# A minibinder against a Pseudomonas Knr4/Smi1-like protein

The binder covers a surface of the Pseudomonas Knr4/Smi1-like domain-containing protein that is made largely of loops, along with part of a strand and the end of the C-terminal helix. Prolines and aromatic rings lie there alongside acidic side chains.

Target sequence: MNFFIKIENRQNFTYPKEFINTISTTPPIDIEPWWFIVFEEGDVNSWYDTLKKLYPKRELIPFAKFNANDDIACFDGDDNSGNPKVLIIHAYASEGWEHHGSYNNFSEWLTKAIKTHQEWEEEE

Starting binder: QINKHVARLGRFAEQLALFTSDEEILRELARLFEQFANEVAAGLFPDDAARRRRHKEMKREMTALFN

The 67-residue binder meets this surface with helices 1 and 3. All structures and changes in binding described here are predicted, not measured. Each step makes one swap in the parent, the best design so far, and only a variant that scores above the parent replaces it.

## The surface around target Asp30 and Trp120

Lys59Glu, in helix 3, scores far below the starting design. The lysine forms salt bridges with target Asp30, Glu32 and Glu121, whereas the variant cannot be placed reliably on the target. A carboxylate is probably repelled by this acidic cluster.

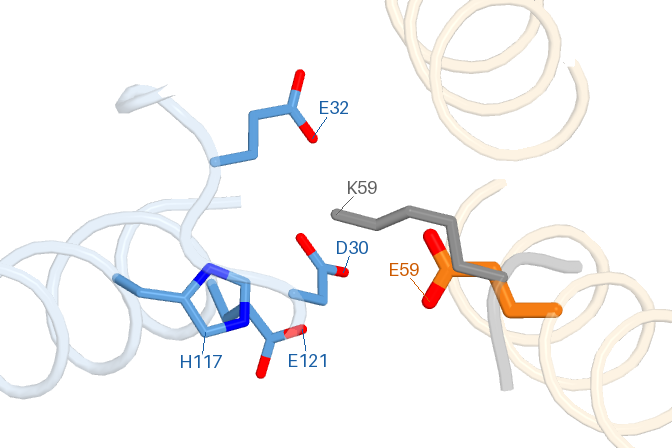
Lys59Glu beside target Asp30, Glu32 and Glu121, with the old side chain in gray, the new one in orange and target residues in blue. Only one of the repeated predictions is pictured each time, with dashes for its possible hydrogen bonds; only those that persist from model to model count as bonds in the text.

Phe12Tyr, in helix 1, scores about level with the parent. Either ring rests against target Asp30, but tyrosine gives up the contact with Trp35. With salt bridges gained and lost elsewhere, the hydroxyl brings no apparent net benefit.

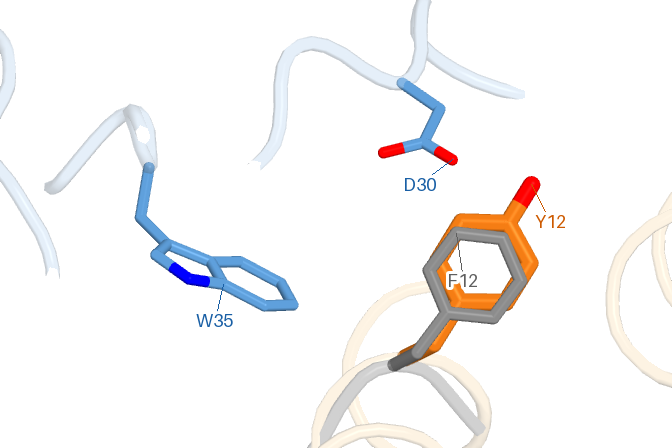
Phe12Tyr with target Asp30 and Trp35.

Arg52Lys scores above the parent and is carried forward. This helix 3 lysine keeps the hydrogen bonds to the backbone of target Trp120 and Glu123 and still leans on Trp120, but the salt bridge to Glu123 goes. Although binder Phe66 now reaches target Thr26, the contacts do not clearly explain the gain.

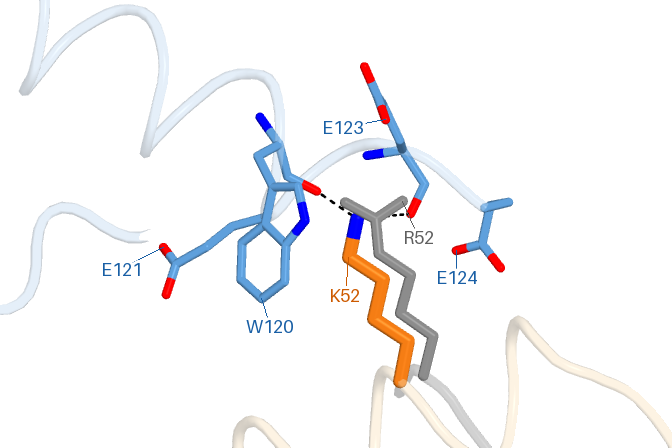
Arg52Lys near target Trp120, Glu121, Glu123 and Glu124.

## Along helix 1

With Glu14Arg, the design scores above the parent and takes its place. The glutamate has no lasting target contact, while arginine just grazes target Glu40, and the backbone of binder Leu18 gains a hydrogen bond to target Asn2. Turning a negative charge positive near an acidic residue plausibly helps even without close contact.

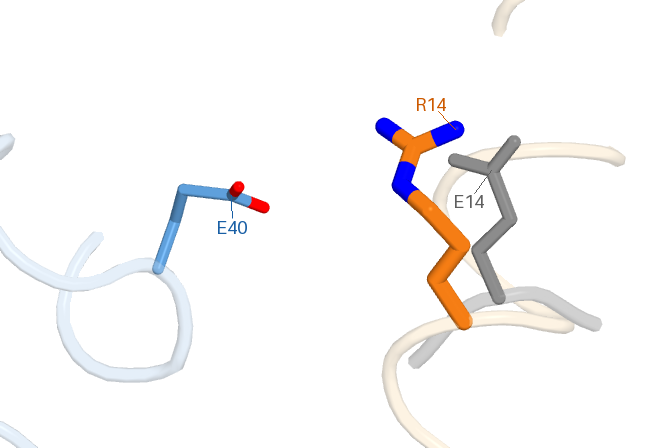
Glu14Arg and target Glu40.

Phe19Trp scores below the parent. Phenylalanine nestles among target Asn2, Thr26, Pro28 and Phe39. Tryptophan reaches target Met1 and Phe3 and hydrogen-bonds to the backbone of Ile23 and Thr25, but it leaves Phe39, the binder shifts, and binder Leu18 loses its hydrogen bond. The larger ring seems to fit only by disturbing its neighbours.

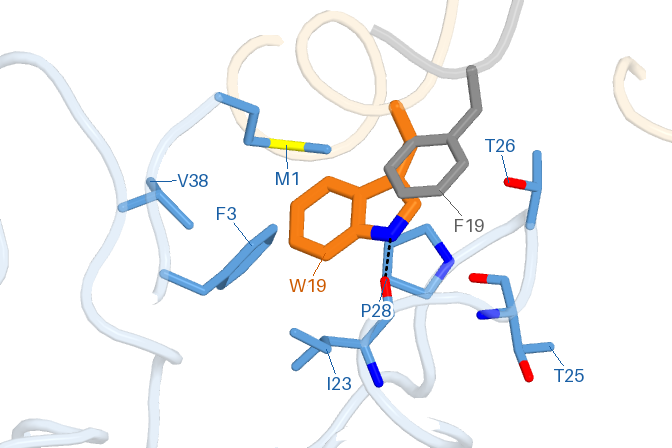
Phe19Trp among target Met1, Phe3, Ile23, Thr25, Thr26 and Pro28.

Arg8Leu also scores below the parent. Arginine touches target Asn67, and leucine adds Glu32, Pro33 and Trp120 to that. Wider contact does not pay here, perhaps because leucine covers polar groups without offering them a hydrogen bond.

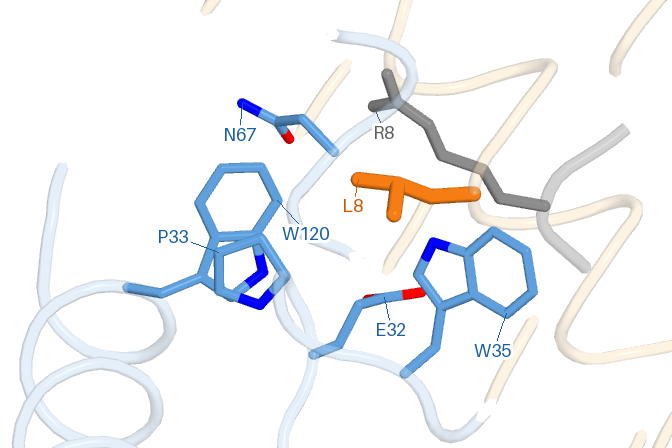
Arg8Leu with target Glu32, Pro33, Trp35, Asn67 and Trp120.

## The flanks of the helix 3 contact

Thr63Lys leaves the design scoring about the same as the parent. Threonine only brushes target Pro27, while lysine forms a salt bridge with Asp30. Binder Lys59 loses its close packing against that same aspartate, so the two lysines may be competing for a partner.

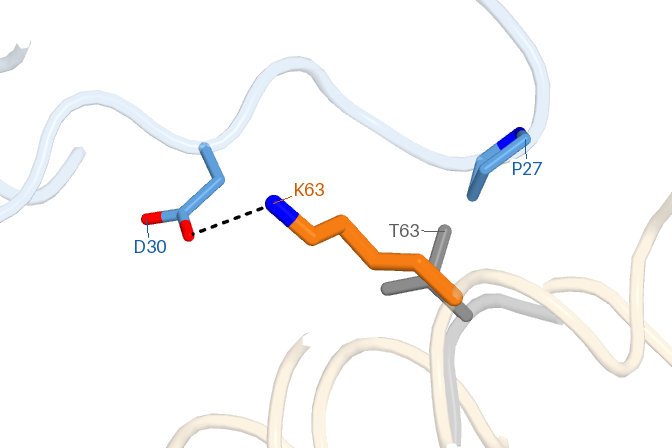
Thr63Lys beside target Pro27 and Asp30.

The Arg53Asp variant scores below the parent. Arginine lies just within reach of target Glu124, aspartate finds no stable partner, and binder His55 loses its hydrogen bond to target Glu32. The likely cost is a negative charge next to the target's acidic C-terminus.

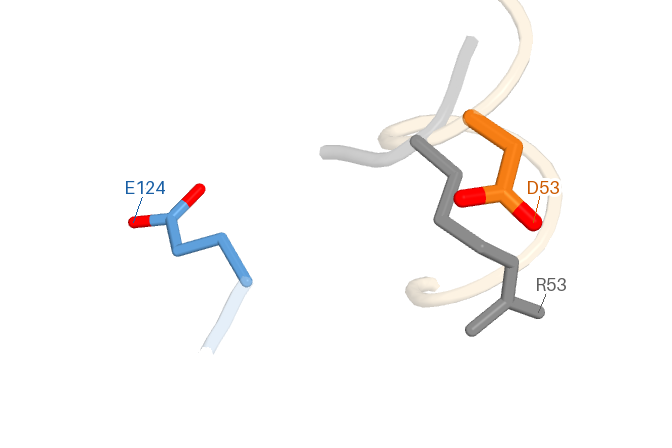
Arg53Asp and target Glu124.

## The target's Pro28 loop and acidic cluster

Leu16Val, in helix 1, scores below the parent. Both side chains touch target Pro28, so the contacts leave the drop unexplained. The shorter valine may fit less snugly, and its branching at the beta carbon generally suits a helix less well.

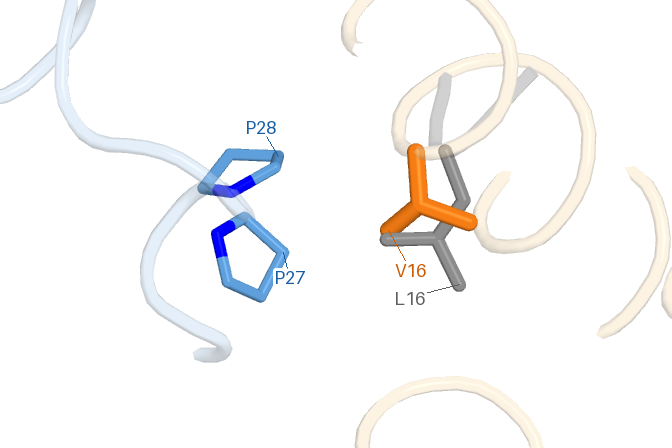
Leu16Val next to target Pro27 and Pro28.

Lys56Tyr, in helix 3, scores far below the parent. Lysine lies along target Trp120 and Glu121 and hydrogen-bonds to the Glu121 backbone. Tyrosine retains only the packing against Glu121, and the bond from binder His55 to target Glu32 disappears. A long, rigid ring may be the wrong shape for this space.

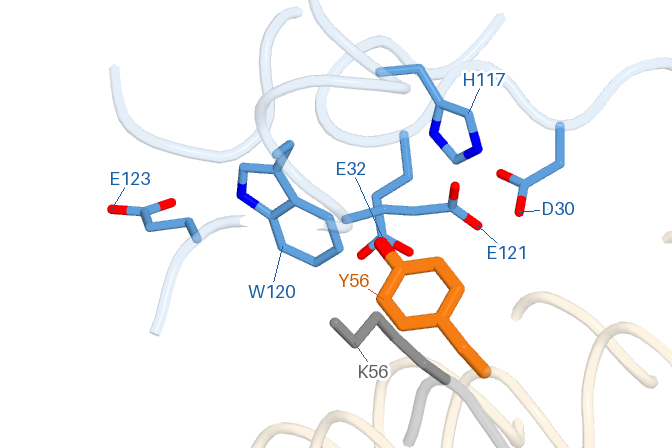
Lys56Tyr with target Glu32, His117, Trp120 and Glu121.

Back in helix 1, Phe19Ile scores far below the parent. The phenyl ring sits against target Thr26, Pro28 and Phe39, but with isoleucine no dependable binding arrangement emerges. Hydrophobicity alone appears insufficient without a flat ring.

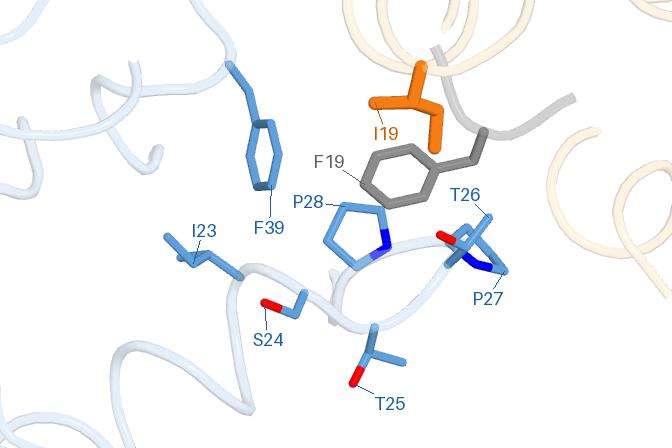
Phe19Ile by target Thr25, Thr26, Pro28 and Phe39.

Lys59Leu scores far below the parent as well. Leucine cannot form the lysine's salt bridges to target Asp30 and Glu32, and the binder's placement becomes uncertain. Since both a neutral and an acidic replacement fare badly, the positive charge itself probably matters.

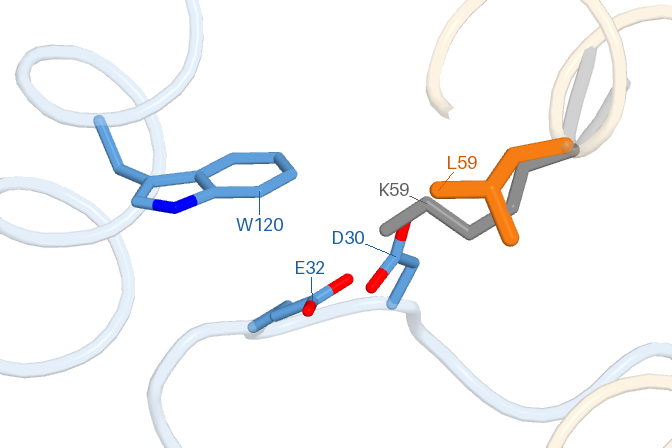
Lys59Leu, laid onto the parent's pose, with target Asp30, Glu32 and Trp120.

With Phe19Gln, the design scores far below the parent. A flexible polar amide replaces the ring against target Pro28 and Phe39, and the complex has no trustworthy model. Taken with tryptophan and isoleucine, this suggests a site suited to an aromatic group of phenylalanine's size.

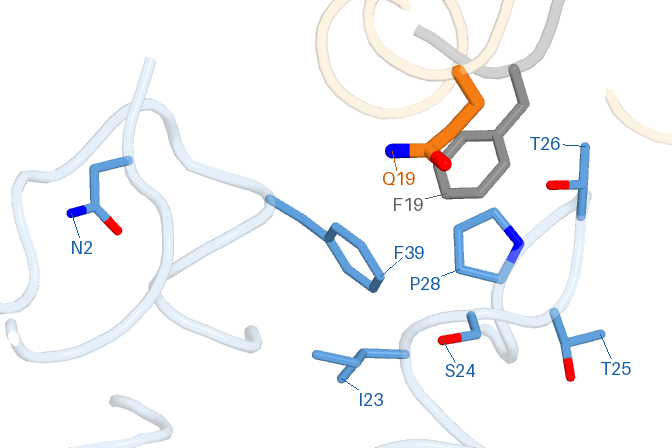
Phe19Gln among target Asn2, Thr26, Pro28 and Phe39.

## Around target Glu32, Trp35 and Glu40

Arg8Asn scores far above the parent and joins Lys52 and Arg14 in the design carried forward. Where arginine touches target Asn67, asparagine hydrogen-bonds to Glu32 and rests against Trp35. Binder Phe12 also regains target Trp35, and binder His55 meets target Trp120. A short polar side chain may let the helices settle in a way that neither arginine nor leucine allows.

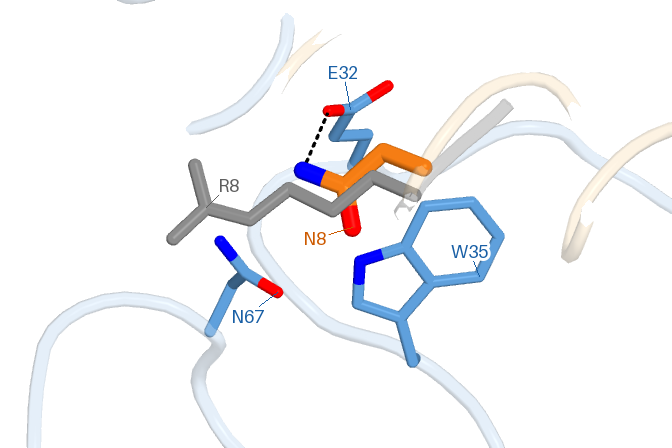
Arg8Asn with target Glu32, Trp35 and Asn67.

His55Leu, in helix 3, scores on a par with this new parent, so histidine stays. Leucine keeps the contact with target Trp120 but cannot hydrogen-bond to Glu32. Binder Asn8 gains packing against that glutamate, which may compensate.

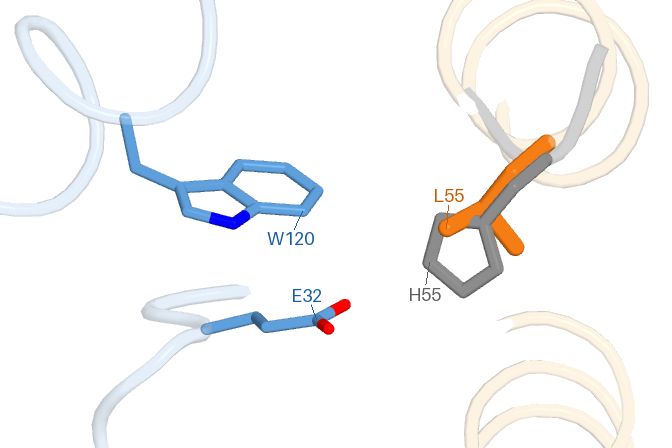
His55Leu with target Glu32 and Trp120.

Arg14Glu, which restores the starting residue, scores below the parent. In this parent the arginine forms a salt bridge with target Glu40, while glutamate holds no contact. The swap has now been tried in both directions, and both point to a preference for positive over negative charge here.

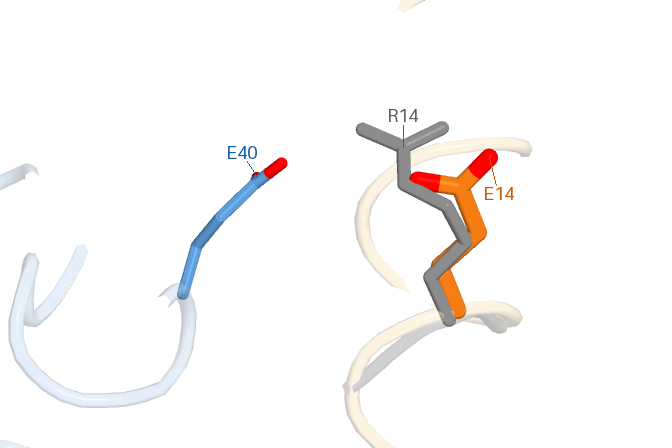
Arg14Glu and target Glu40.

## The target's C-terminal helix and the binder's loop

Lys56Ile scores above the parent and is kept. Isoleucine still lies against target Trp120 and Glu121, though without the backbone hydrogen bond, and binder Arg60 gains a salt bridge to target Glu121. Tyrosine and isoleucine both lose that hydrogen bond with opposite results, so compact nonpolar packing seems to count for more.

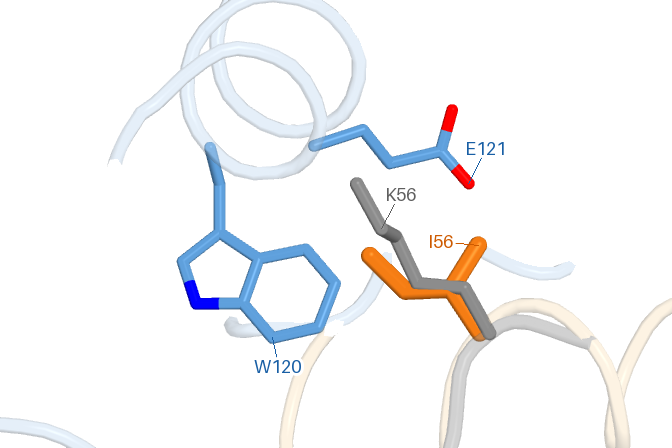
Lys56Ile against target Trp120 and Glu121.

Leu44Glu scores about level with the parent and is not retained. Neither residue makes lasting contact with the target from this binder loop, which probably explains why the added negative charge is tolerated.

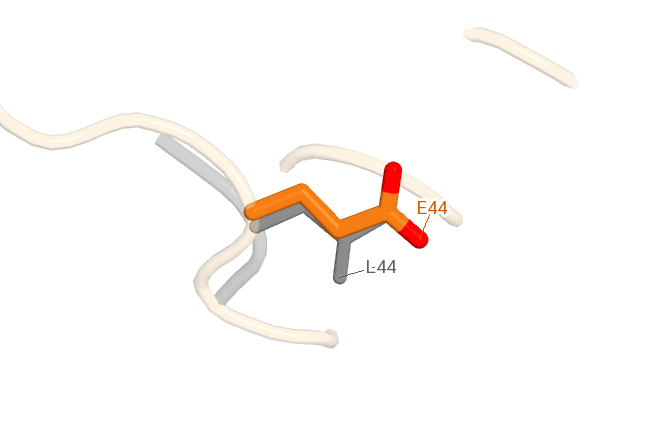
Leu44Glu, with no target residue near enough to be drawn.

## The whole interface

The best design is Arg8Asn/Glu14Arg/Arg52Lys/Lys56Ile. It scores far above the start, and its interface is predicted with confidence.

Final binder: QINKHVANLGRFARQLALFTSDEEILRELARLFEQFANEVAAGLFPDDAARKRRHIEMKREMTALFN

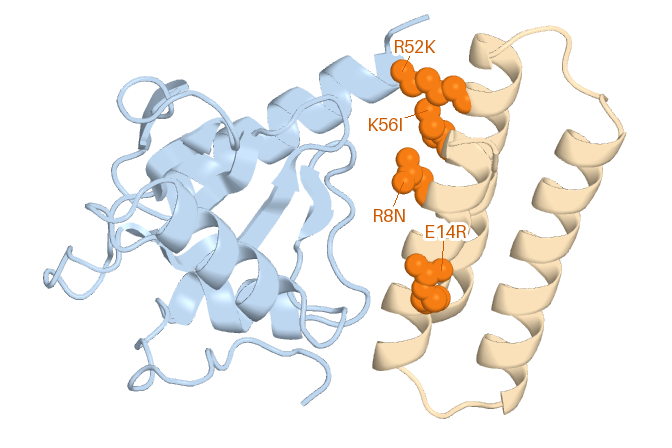
The final complex, with the target in pale blue, the binder in pale orange and the side chains that differ from the start as orange spheres.

On binder helix 1, the predictions favor closely fitted side chains. Phe19 sits among target Thr26, Pro28 and Phe39, with binder Leu16 also on the proline. Binder Arg11, Phe12 and Gln15 cover target Trp35, joined by a small polar residue at position 8. Asparagine does best of those tried there, although its hydrogen bond to target Glu32 is absent from the final model. Arginine at binder position 14 pairs with target Glu40.

On helix 3, they favor positive charge facing the target's acids, above all binder Lys59 at target Asp30 and Glu32. Binder Arg53 and Arg60 pair with target Glu124 and Glu121, respectively. Beside target Trp120, the preferred binder residues are lysine at 52 and a compact nonpolar isoleucine at 56.

The predictions argue against acidic residues at binder positions 14, 53 and 59, leucine at 8 or 59, valine at 16, tyrosine at 56, and every tested replacement of Phe19. Extra contacts alone do not improve predicted binding: size and charge appear to need matching to each site.